# Refining a nanobody against a gamma-glutamylcyclotransferase-like protein

The target is a gamma-glutamylcyclotransferase-like protein from *Microplitis mediator*.

Target sequence: MNTSILVVYYFAYGSNMLDCRFNINIPRAKVVGIGQLENYRLDFFGYGKSWNGSGATIVRARDSQVWGVIWKMPESKVADLDRQEGVHVDLYKAIEIKVTSFSGKVYYCRSYKAVVDPKPAVKLDQLPDNRLPSSLYMKVLIKGAQDHHLPQDYIKFMKTIRHNNITDVYPEGLEACGLTGH

Starting nanobody, numbered sequentially along the chain: QVKLEESGGGSVQTGGSLRLTCAASGRIDSDYVFGWFRQAPGKEREFVSGIQWSGIDAGYADSVKGRFTISRDNAKNTVDLQMNSLKPEDTAIYYCAANKLVILSRRAEKWSYWGQGTQVTVSS

Predicted starting complex, target first:
Amino acid sequence: MNTSILVVYYFAYGSNMLDCRFNINIPRAKVVGIGQLENYRLDFFGYGKSWNGSGATIVRARDSQVWGVIWKMPESKVADLDRQEGVHVDLYKAIEIKVTSFSGKVYYCRSYKAVVDPKPAVKLDQLPDNRLPSSLYMKVLIKGAQDHHLPQDYIKFMKTIRHNNITDVYPEGLEACGLTGH
Amino acid sequence: QVKLEESGGGSVQTGGSLRLTCAASGRIDSDYVFGWFRQAPGKEREFVSGIQWSGIDAGYADSVKGRFTISRDNAKNTVDLQMNSLKPEDTAIYYCAANKLVILSRRAEKWSYWGQGTQVTVSS
């Protein structure tokens, strides 16, 4: 094949579903499609200053599913992505997961989950105050999902997720995406 | 609701090519999946190909993989099927179909909207 490129598939279920955000850090990444991760559920954990709220994670959960975007990216960029995900400070850890795309193709994807799963499991419209994503964080997730045409029932579900109503966040590059607190 | 109109059918010799076009109109949004089915005389409709709204991901029946290409034109609201290396066993009425699906289904009963069909005939 080409001598210059080894590729990795990356499953994004959070803010990296938004092209303008993700392509700033990994400009050579290309969308392969959307996909479904079986036997995981979406959840929220921790508190990050950049988003002024909890960040998304995935937790193993029988009979649950997570939708997201499948990216193809150069293997040489994995270290950059790991750093963005805070792997070096044990915020997230890298995992390999099996994702089924819209057309039924199976991709073995790198993805990221919280090192420590949030507990207890709760309905996401009933998240406790210490696990709330910010309003703007949720707008980023929903816009990424809408832009890539994730299933409408999944987008409806995302719109029910409880948030902390904070809109004054300052992650790099978000202004280029045209998203603000208003 | 959704209206689908096929065009581009016709007769060709074995090894030839045809391009089918499906024009979609009506109440269409990004939840819709489009596809092509075909029905040979005396047989049931069978899946040929389907494509996500974005146009990026597509599925094919094994019998057409590598010979047929489905594509979507957002500006024209059309879904095309480029058929190359045609064989006599590709002879059928080809139907455009649409439905709101989260995963591509190869089962005709899962699709709600259908075109009138266009005949494709491949001679020896």

Nothing here was measured: every structure and every effect on binding is a model's prediction.

## Candidate 1: I103→R

Swapping I103→R in the binder's CDR3 is predicted to be advantageous. The isoleucine rests against the target's W67. Arginine keeps that contact, reaches target T100 and hydrogen-bonds to target Q36. Its long stem can lie along an aromatic ring while its tip finds a polar partner, which may explain the gain. This becomes the current lead.

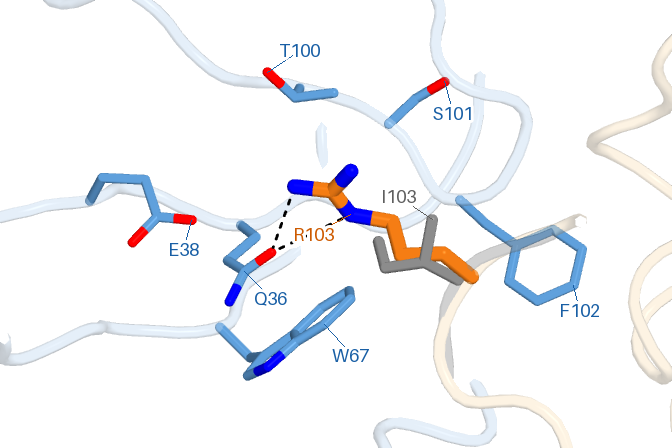
I103→R near target Q36, W67 and T100, with the old side chain in gray, the new one in orange and target residues in blue. Dashes in these pictures mark polar contacts in a single prediction; only those that persist from model to model count as bonds in the text.

## Candidate 2: I51→W + G59→L + L101→Y

This candidate is much less likely to bind, by the model. In the current lead, binder I51 (CDR2) and L101 (CDR3) only graze target F102, and G59 (CDR2) grazes target S103. All three replacements are larger, and the model cannot place the variant reliably. Crowding is plausible, but no single swap can be blamed.

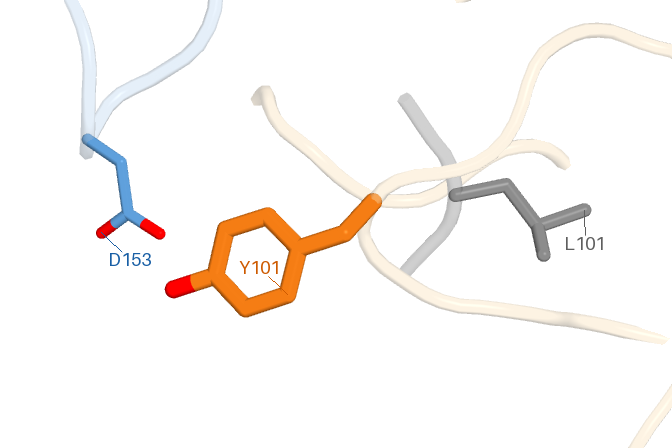
L101→Y, shown with target D153.

## Candidate 3: Q52→G + A58→P + V102→P

Together, these swaps are predicted to bind more tightly. In CDR2, binder Q52 touches target I34 and F102 and hydrogen-bonds to the backbone of H148, whereas glycine merely brushes F102. P58, like the alanine before it, makes little contact. In CDR3, P102 keeps the valine's place against target W67 and P151.

The contacts don't explain the gain. The prolines might stiffen their loops, or glycine might relieve crowding. All three swaps join R103 in the current lead.

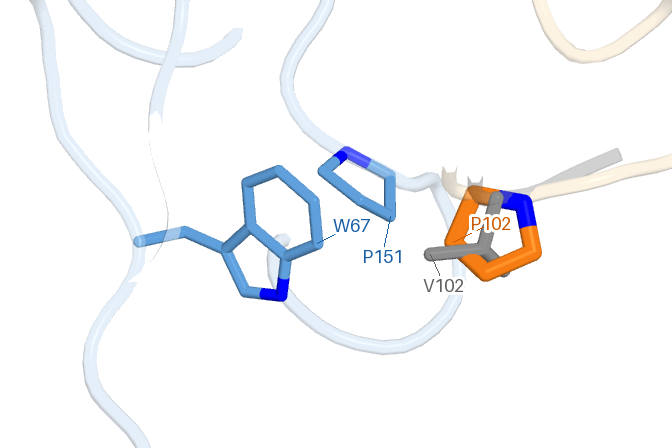
V102→P beside target W67 and P151.

## Candidate 4: V33→W

With V33→W in CDR1, the nanobody is expected to be a far weaker binder. The valine sits against target F102. Tryptophan touches both F102 and S103, but the binder shifts. New contacts form, including hydrogen bonds from binder D29 to target Q152 and from binder D57 to target Y107.

However, D57 loses its hydrogen bonds to the backbone of target F102 and S103. The bulky ring seems to pry CDR2 away from this loop, at a cost the new contacts don't cover.

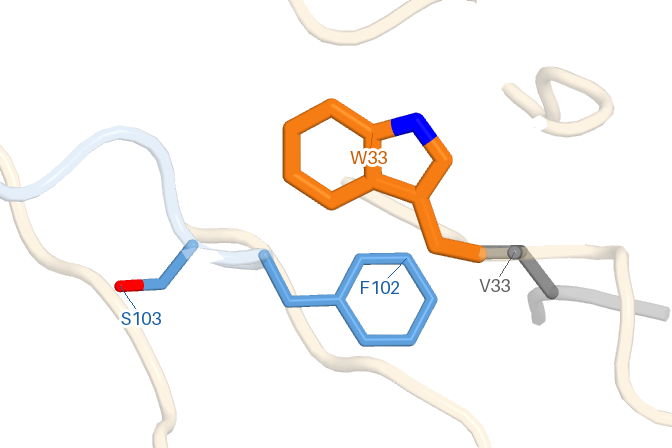
V33→W next to target F102 and S103.

## Candidate 5: V33→T + R103→L + W111→Y

The model makes this combination more likely to bind. Binder T33, about the size of valine, stays against target F102. In the current lead, binder R103 has a hydrogen bond to target Q36 and a salt bridge to E38. Leucine gives these up and nestles against target W67 and F102, a natural setting for a hydrophobic side chain. Binder position 111 has no lasting target contact with either residue.

Nonpolar packing may be worth more here than exposed polar bonds, though no swap is tested alone. All three carry forward into the current lead.

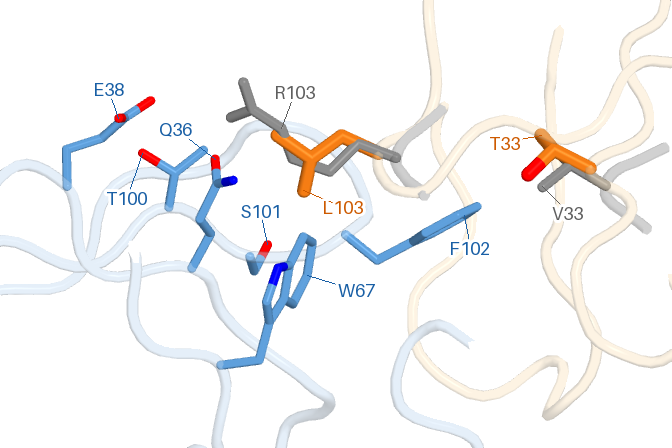
R103→L and V33→T, with target Q36, E38, W67 and F102.

## Candidate 6: I51→T + D57→N + G59→H

These CDR2 swaps are predicted to be severely damaging. Binder I51 and G59 hardly meet the target, but D57 hydrogen-bonds to target S101 and S103 and to the backbone of F102 and S103. Asparagine keeps the shape while losing the charge and trading an acceptor oxygen for a donor. That could upset the network, although the model finds no convincing arrangement to check, and the other swaps may contribute.

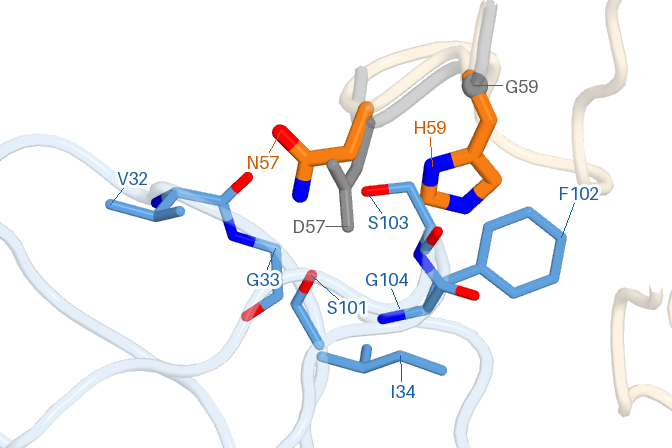
D57→N and G59→H near target S101, F102 and S103, with the variant overlaid on the earlier design's pose.

## Candidate 7: S30→N + I56→F + D57→F

A much weaker binder is expected from this set. Binder S30, in CDR1, touches target H149 and hydrogen-bonds to Q152, while I56, in CDR2, lies against target V31 and G33. The variant has no dependable docking position. Phenylalanine cannot make D57's side-chain hydrogen bonds, which is a likely cause, and the extra bulk at 30 and 56 may also matter.

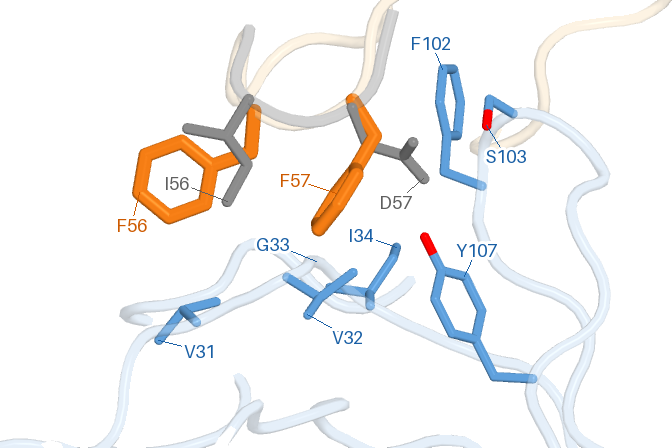
D57→F and I56→F near target V31, G33, F102 and S103, overlaid on the earlier design's pose.

## Candidate 8: D31→N + G59→N + L101→Y

This variant is predicted to bind far more weakly. Binder D31, in CDR1, leans on target Q152 and hydrogen-bonds to its backbone, something a neutral amide might do less well. The model cannot settle on a complex. Since candidate 2 also changes binder G59 and carries Y101, those peripheral positions are suspects too.

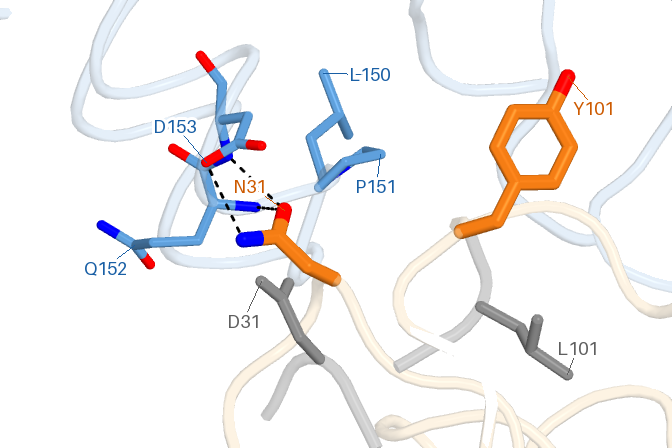
D31→N and L101→Y beside target P151, Q152 and D153.

## Candidate 9: T33→S + G59→L + P102→T

By the model, binding becomes much less likely with these swaps. Serine removes a methyl group from binder position 33, next to target F102. Threonine puts a hydroxyl where binder P102 meets the nonpolar rings of target W67 and P151. Either could weaken packing, but the variant's placement is uncertain, and it again replaces G59.

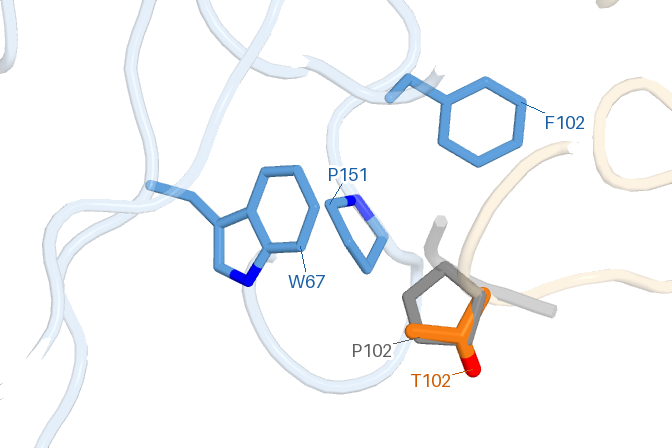
P102→T with target W67, F102 and P151.

## Candidate 10: T33→F + I56→F + L103→Q

The predicted damage from this trio is large. Binder T33 and L103 both touch target F102, and I56 covers target V31 and G33. No trustworthy complex emerges. A ring at 33 may crowd the site as tryptophan appears to, while glutamine offers less nonpolar surface than leucine. Their effects cannot be separated from that of F56.

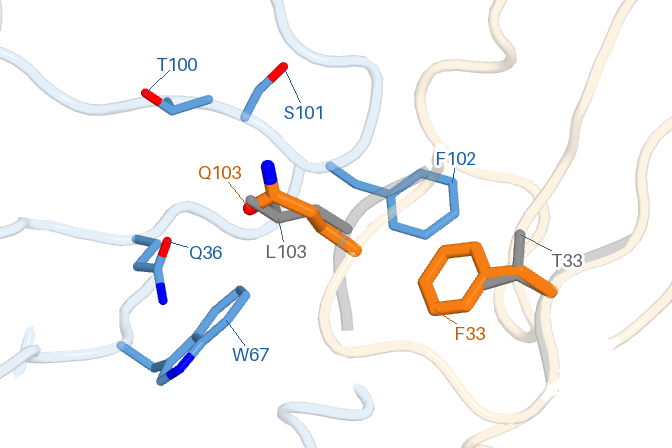
L103→Q and T33→F around target W67 and F102, overlaid on the earlier design's pose.

## Candidate 11: I56→L + D57→L + L103→A

Here the model expects a far weaker binder. The change at binder position 56 is conservative, but leucine at 57 has no polar group for the target's S101–S103 loop. Alanine at 103 is probably too short to span target W67 and F102. Both explanations are tentative, as the model cannot dock the variant with any certainty.

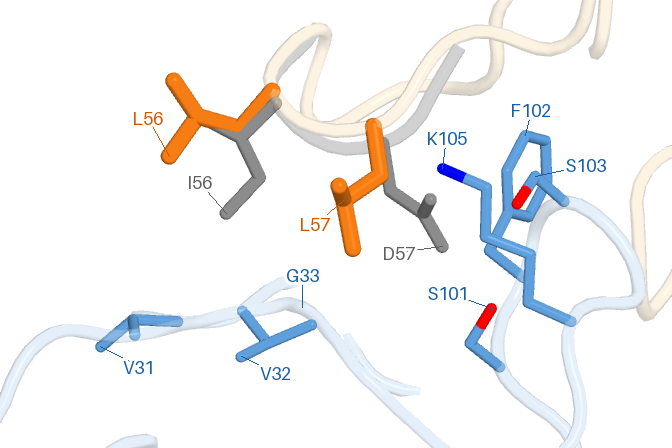
D57→L and I56→L near target V31, G33, S101 and S103, overlaid on the earlier design's pose.

## Candidate 12: S54→E

S54→E, in CDR2, is predicted to be highly damaging. The binder's serine only skims target H149. Glutamate presses against target H148 and H149 and hydrogen-bonds to H148, so the contacts alone don't account for the loss. Bringing a negative charge near target D147 is one possible cost.

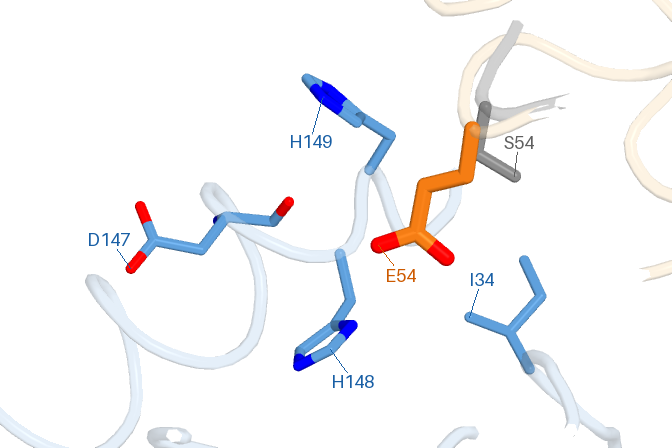
S54→E beside target D147, H148 and H149.

## Candidate 13: G59→P

With G59→P alone, the nanobody is predicted to bind much more weakly. Proline makes fuller contact with target S103 than glycine does, and binder W53 gains a hydrogen bond to target H149. But binder I56 leaves target G33, and D57 loses its hydrogen bonds to target S101 and the F102 backbone.

Every replacement of G59 so far belongs to a poor candidate, and this one stands alone. Glycine's small size or backbone freedom may let CDR2 seat D57 properly.

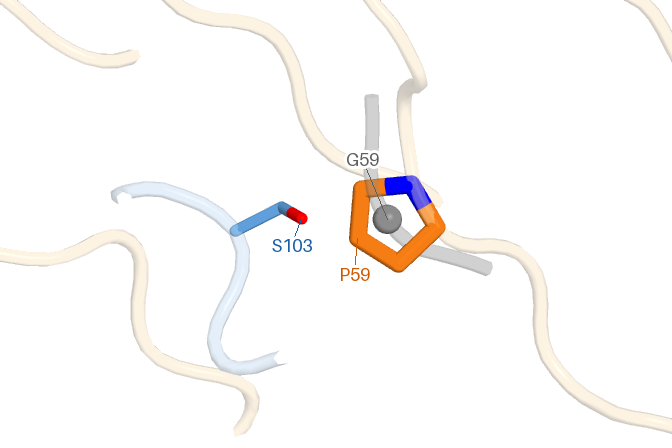
G59→P next to target S103.

## Candidate 14: T33→Y + W53→Q + R106→M

This combination is expected to be a weaker binder. Binder Y33 still touches target F102, and Q53, in CDR2, still touches target H149. M106, in CDR3, loses the arginine's faint contact with target S103. With so little change in partners, the cause is unclear. Tyrosine may be too big, or glutamine may cover the histidine less well than tryptophan.

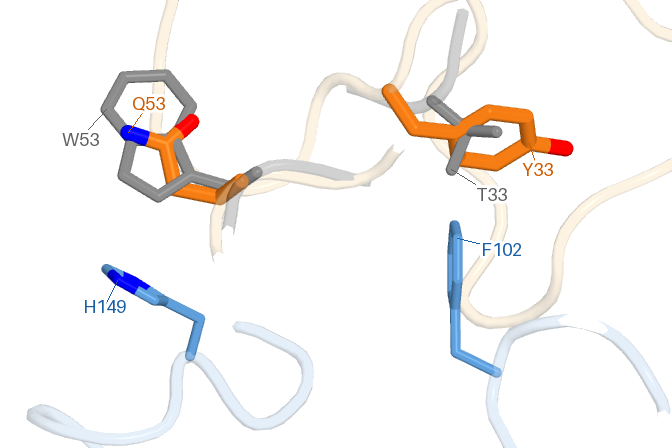
T33→Y and W53→Q with target F102 and H149.

## Candidate 15: S30→W + L103→N + L104→A

These swaps make binding far less likely, by the model, and leave the complex unresolved. In the current lead, binder L104 lies against target F102 and S103 and forms a backbone-to-backbone hydrogen bond with F102. Alanine could keep that bond, but shrinking both CDR3 leucines would strip hydrophobic cover from F102. Tryptophan may also be too large for binder S30's spot by target H149 and Q152.

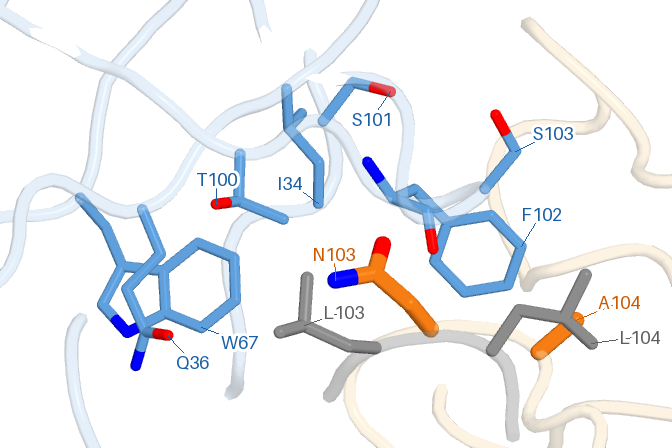
L103→N and L104→A near target W67, F102 and S103, overlaid on the earlier design's pose.

## Candidate 16: S30→A + D31→Q + G52→K

Much weaker binding is predicted for this candidate. Alanine lacks the hydroxyl that binder S30 offers target Q152, and glutamine alters D31's reach and charge at the same residue. Lysine adds a long, charged chain at binder position 52, near target F102. Any of these could be why the model finds no reliable fit.

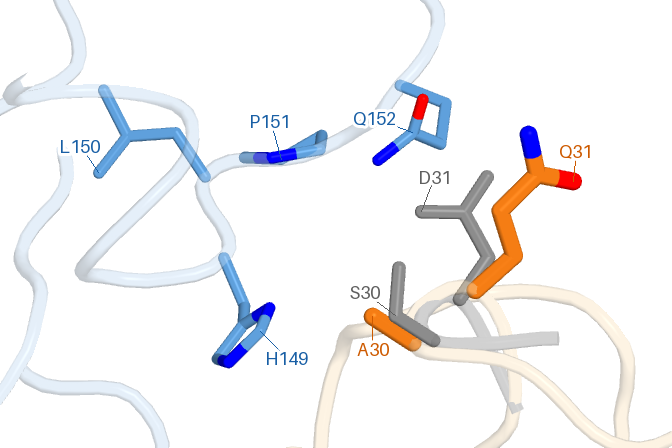
D31→Q and S30→A beside target H149, P151 and Q152, overlaid on the earlier design's pose.

## Candidate 17: P58→E

On its own, P58→E is predicted to be very damaging. The binder's proline has only a glancing contact with target S103, yet without it the model cannot position the nanobody with confidence. Lost contact doesn't explain this. Proline may hold neighboring D57 in place, or a second negative charge may be unwelcome there.

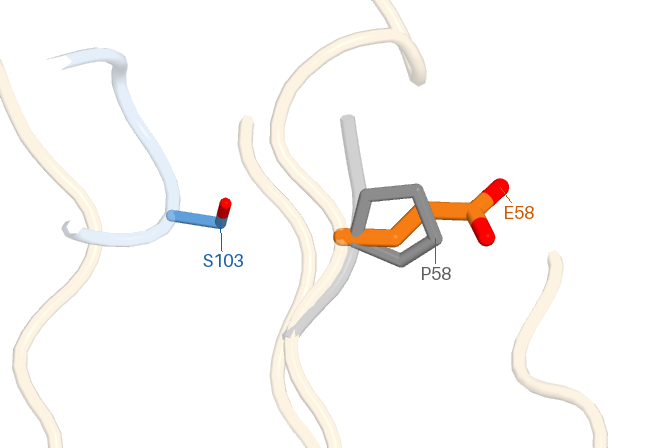
P58→E near target S103, overlaid on the earlier design's pose.

## The final design

Candidate 5 is the best overall, carrying V33→T + Q52→G + A58→P + V102→P + I103→L + W111→Y. It is predicted to bind much more tightly than the start, and the model is confident in its interface.

Final sequence: QVKLEESGGGSVQTGGSLRLTCAASGRIDSDYTFGWFRQAPGKEREFVSGIGWSGIDPGYADSVKGRFTISRDNAKNTVDLQMNSLKPEDTAIYYCAANKLPLLSRRAEKYSYWGQGTQVTVSS

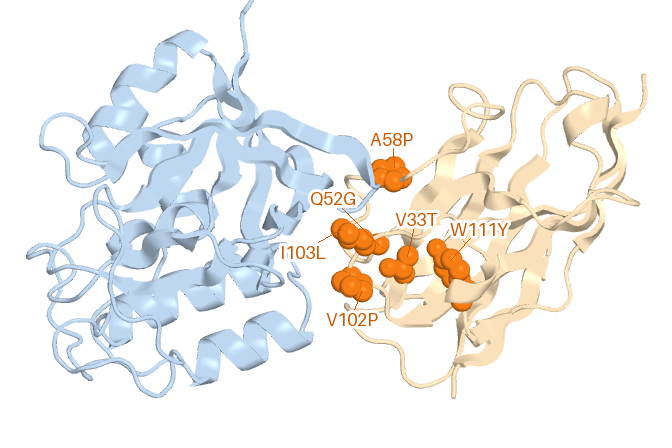
The final complex, with the target in pale blue, the binder in pale orange and side chains that differ from the start as orange spheres.

## What this target wants

The predictions favor a binder built around the target's S101–S103 loop. Binder D57 supplies a compact hydrogen-bond acceptor, apparently supported by P58 and G59. L104 pairs with the backbone of target F102, while L103, L104 and a small, branched residue at 33 surround its ring.

Nearby, the favored design uses nonpolar side chains: binder P102 against target W67 and P151, I56 against V31 and G33, and W53 against H149. Small polar residues, binder S30 and D31, engage target Q152. Support for these comes from contacts and combined swaps, so their individual worth is less certain.

The predictions argue against large rings at binder position 33, glutamate at 54 or 58, and replacing D57 or G59. Extra contacts appear to be a poor trade when they disturb D57's hold on the target loop.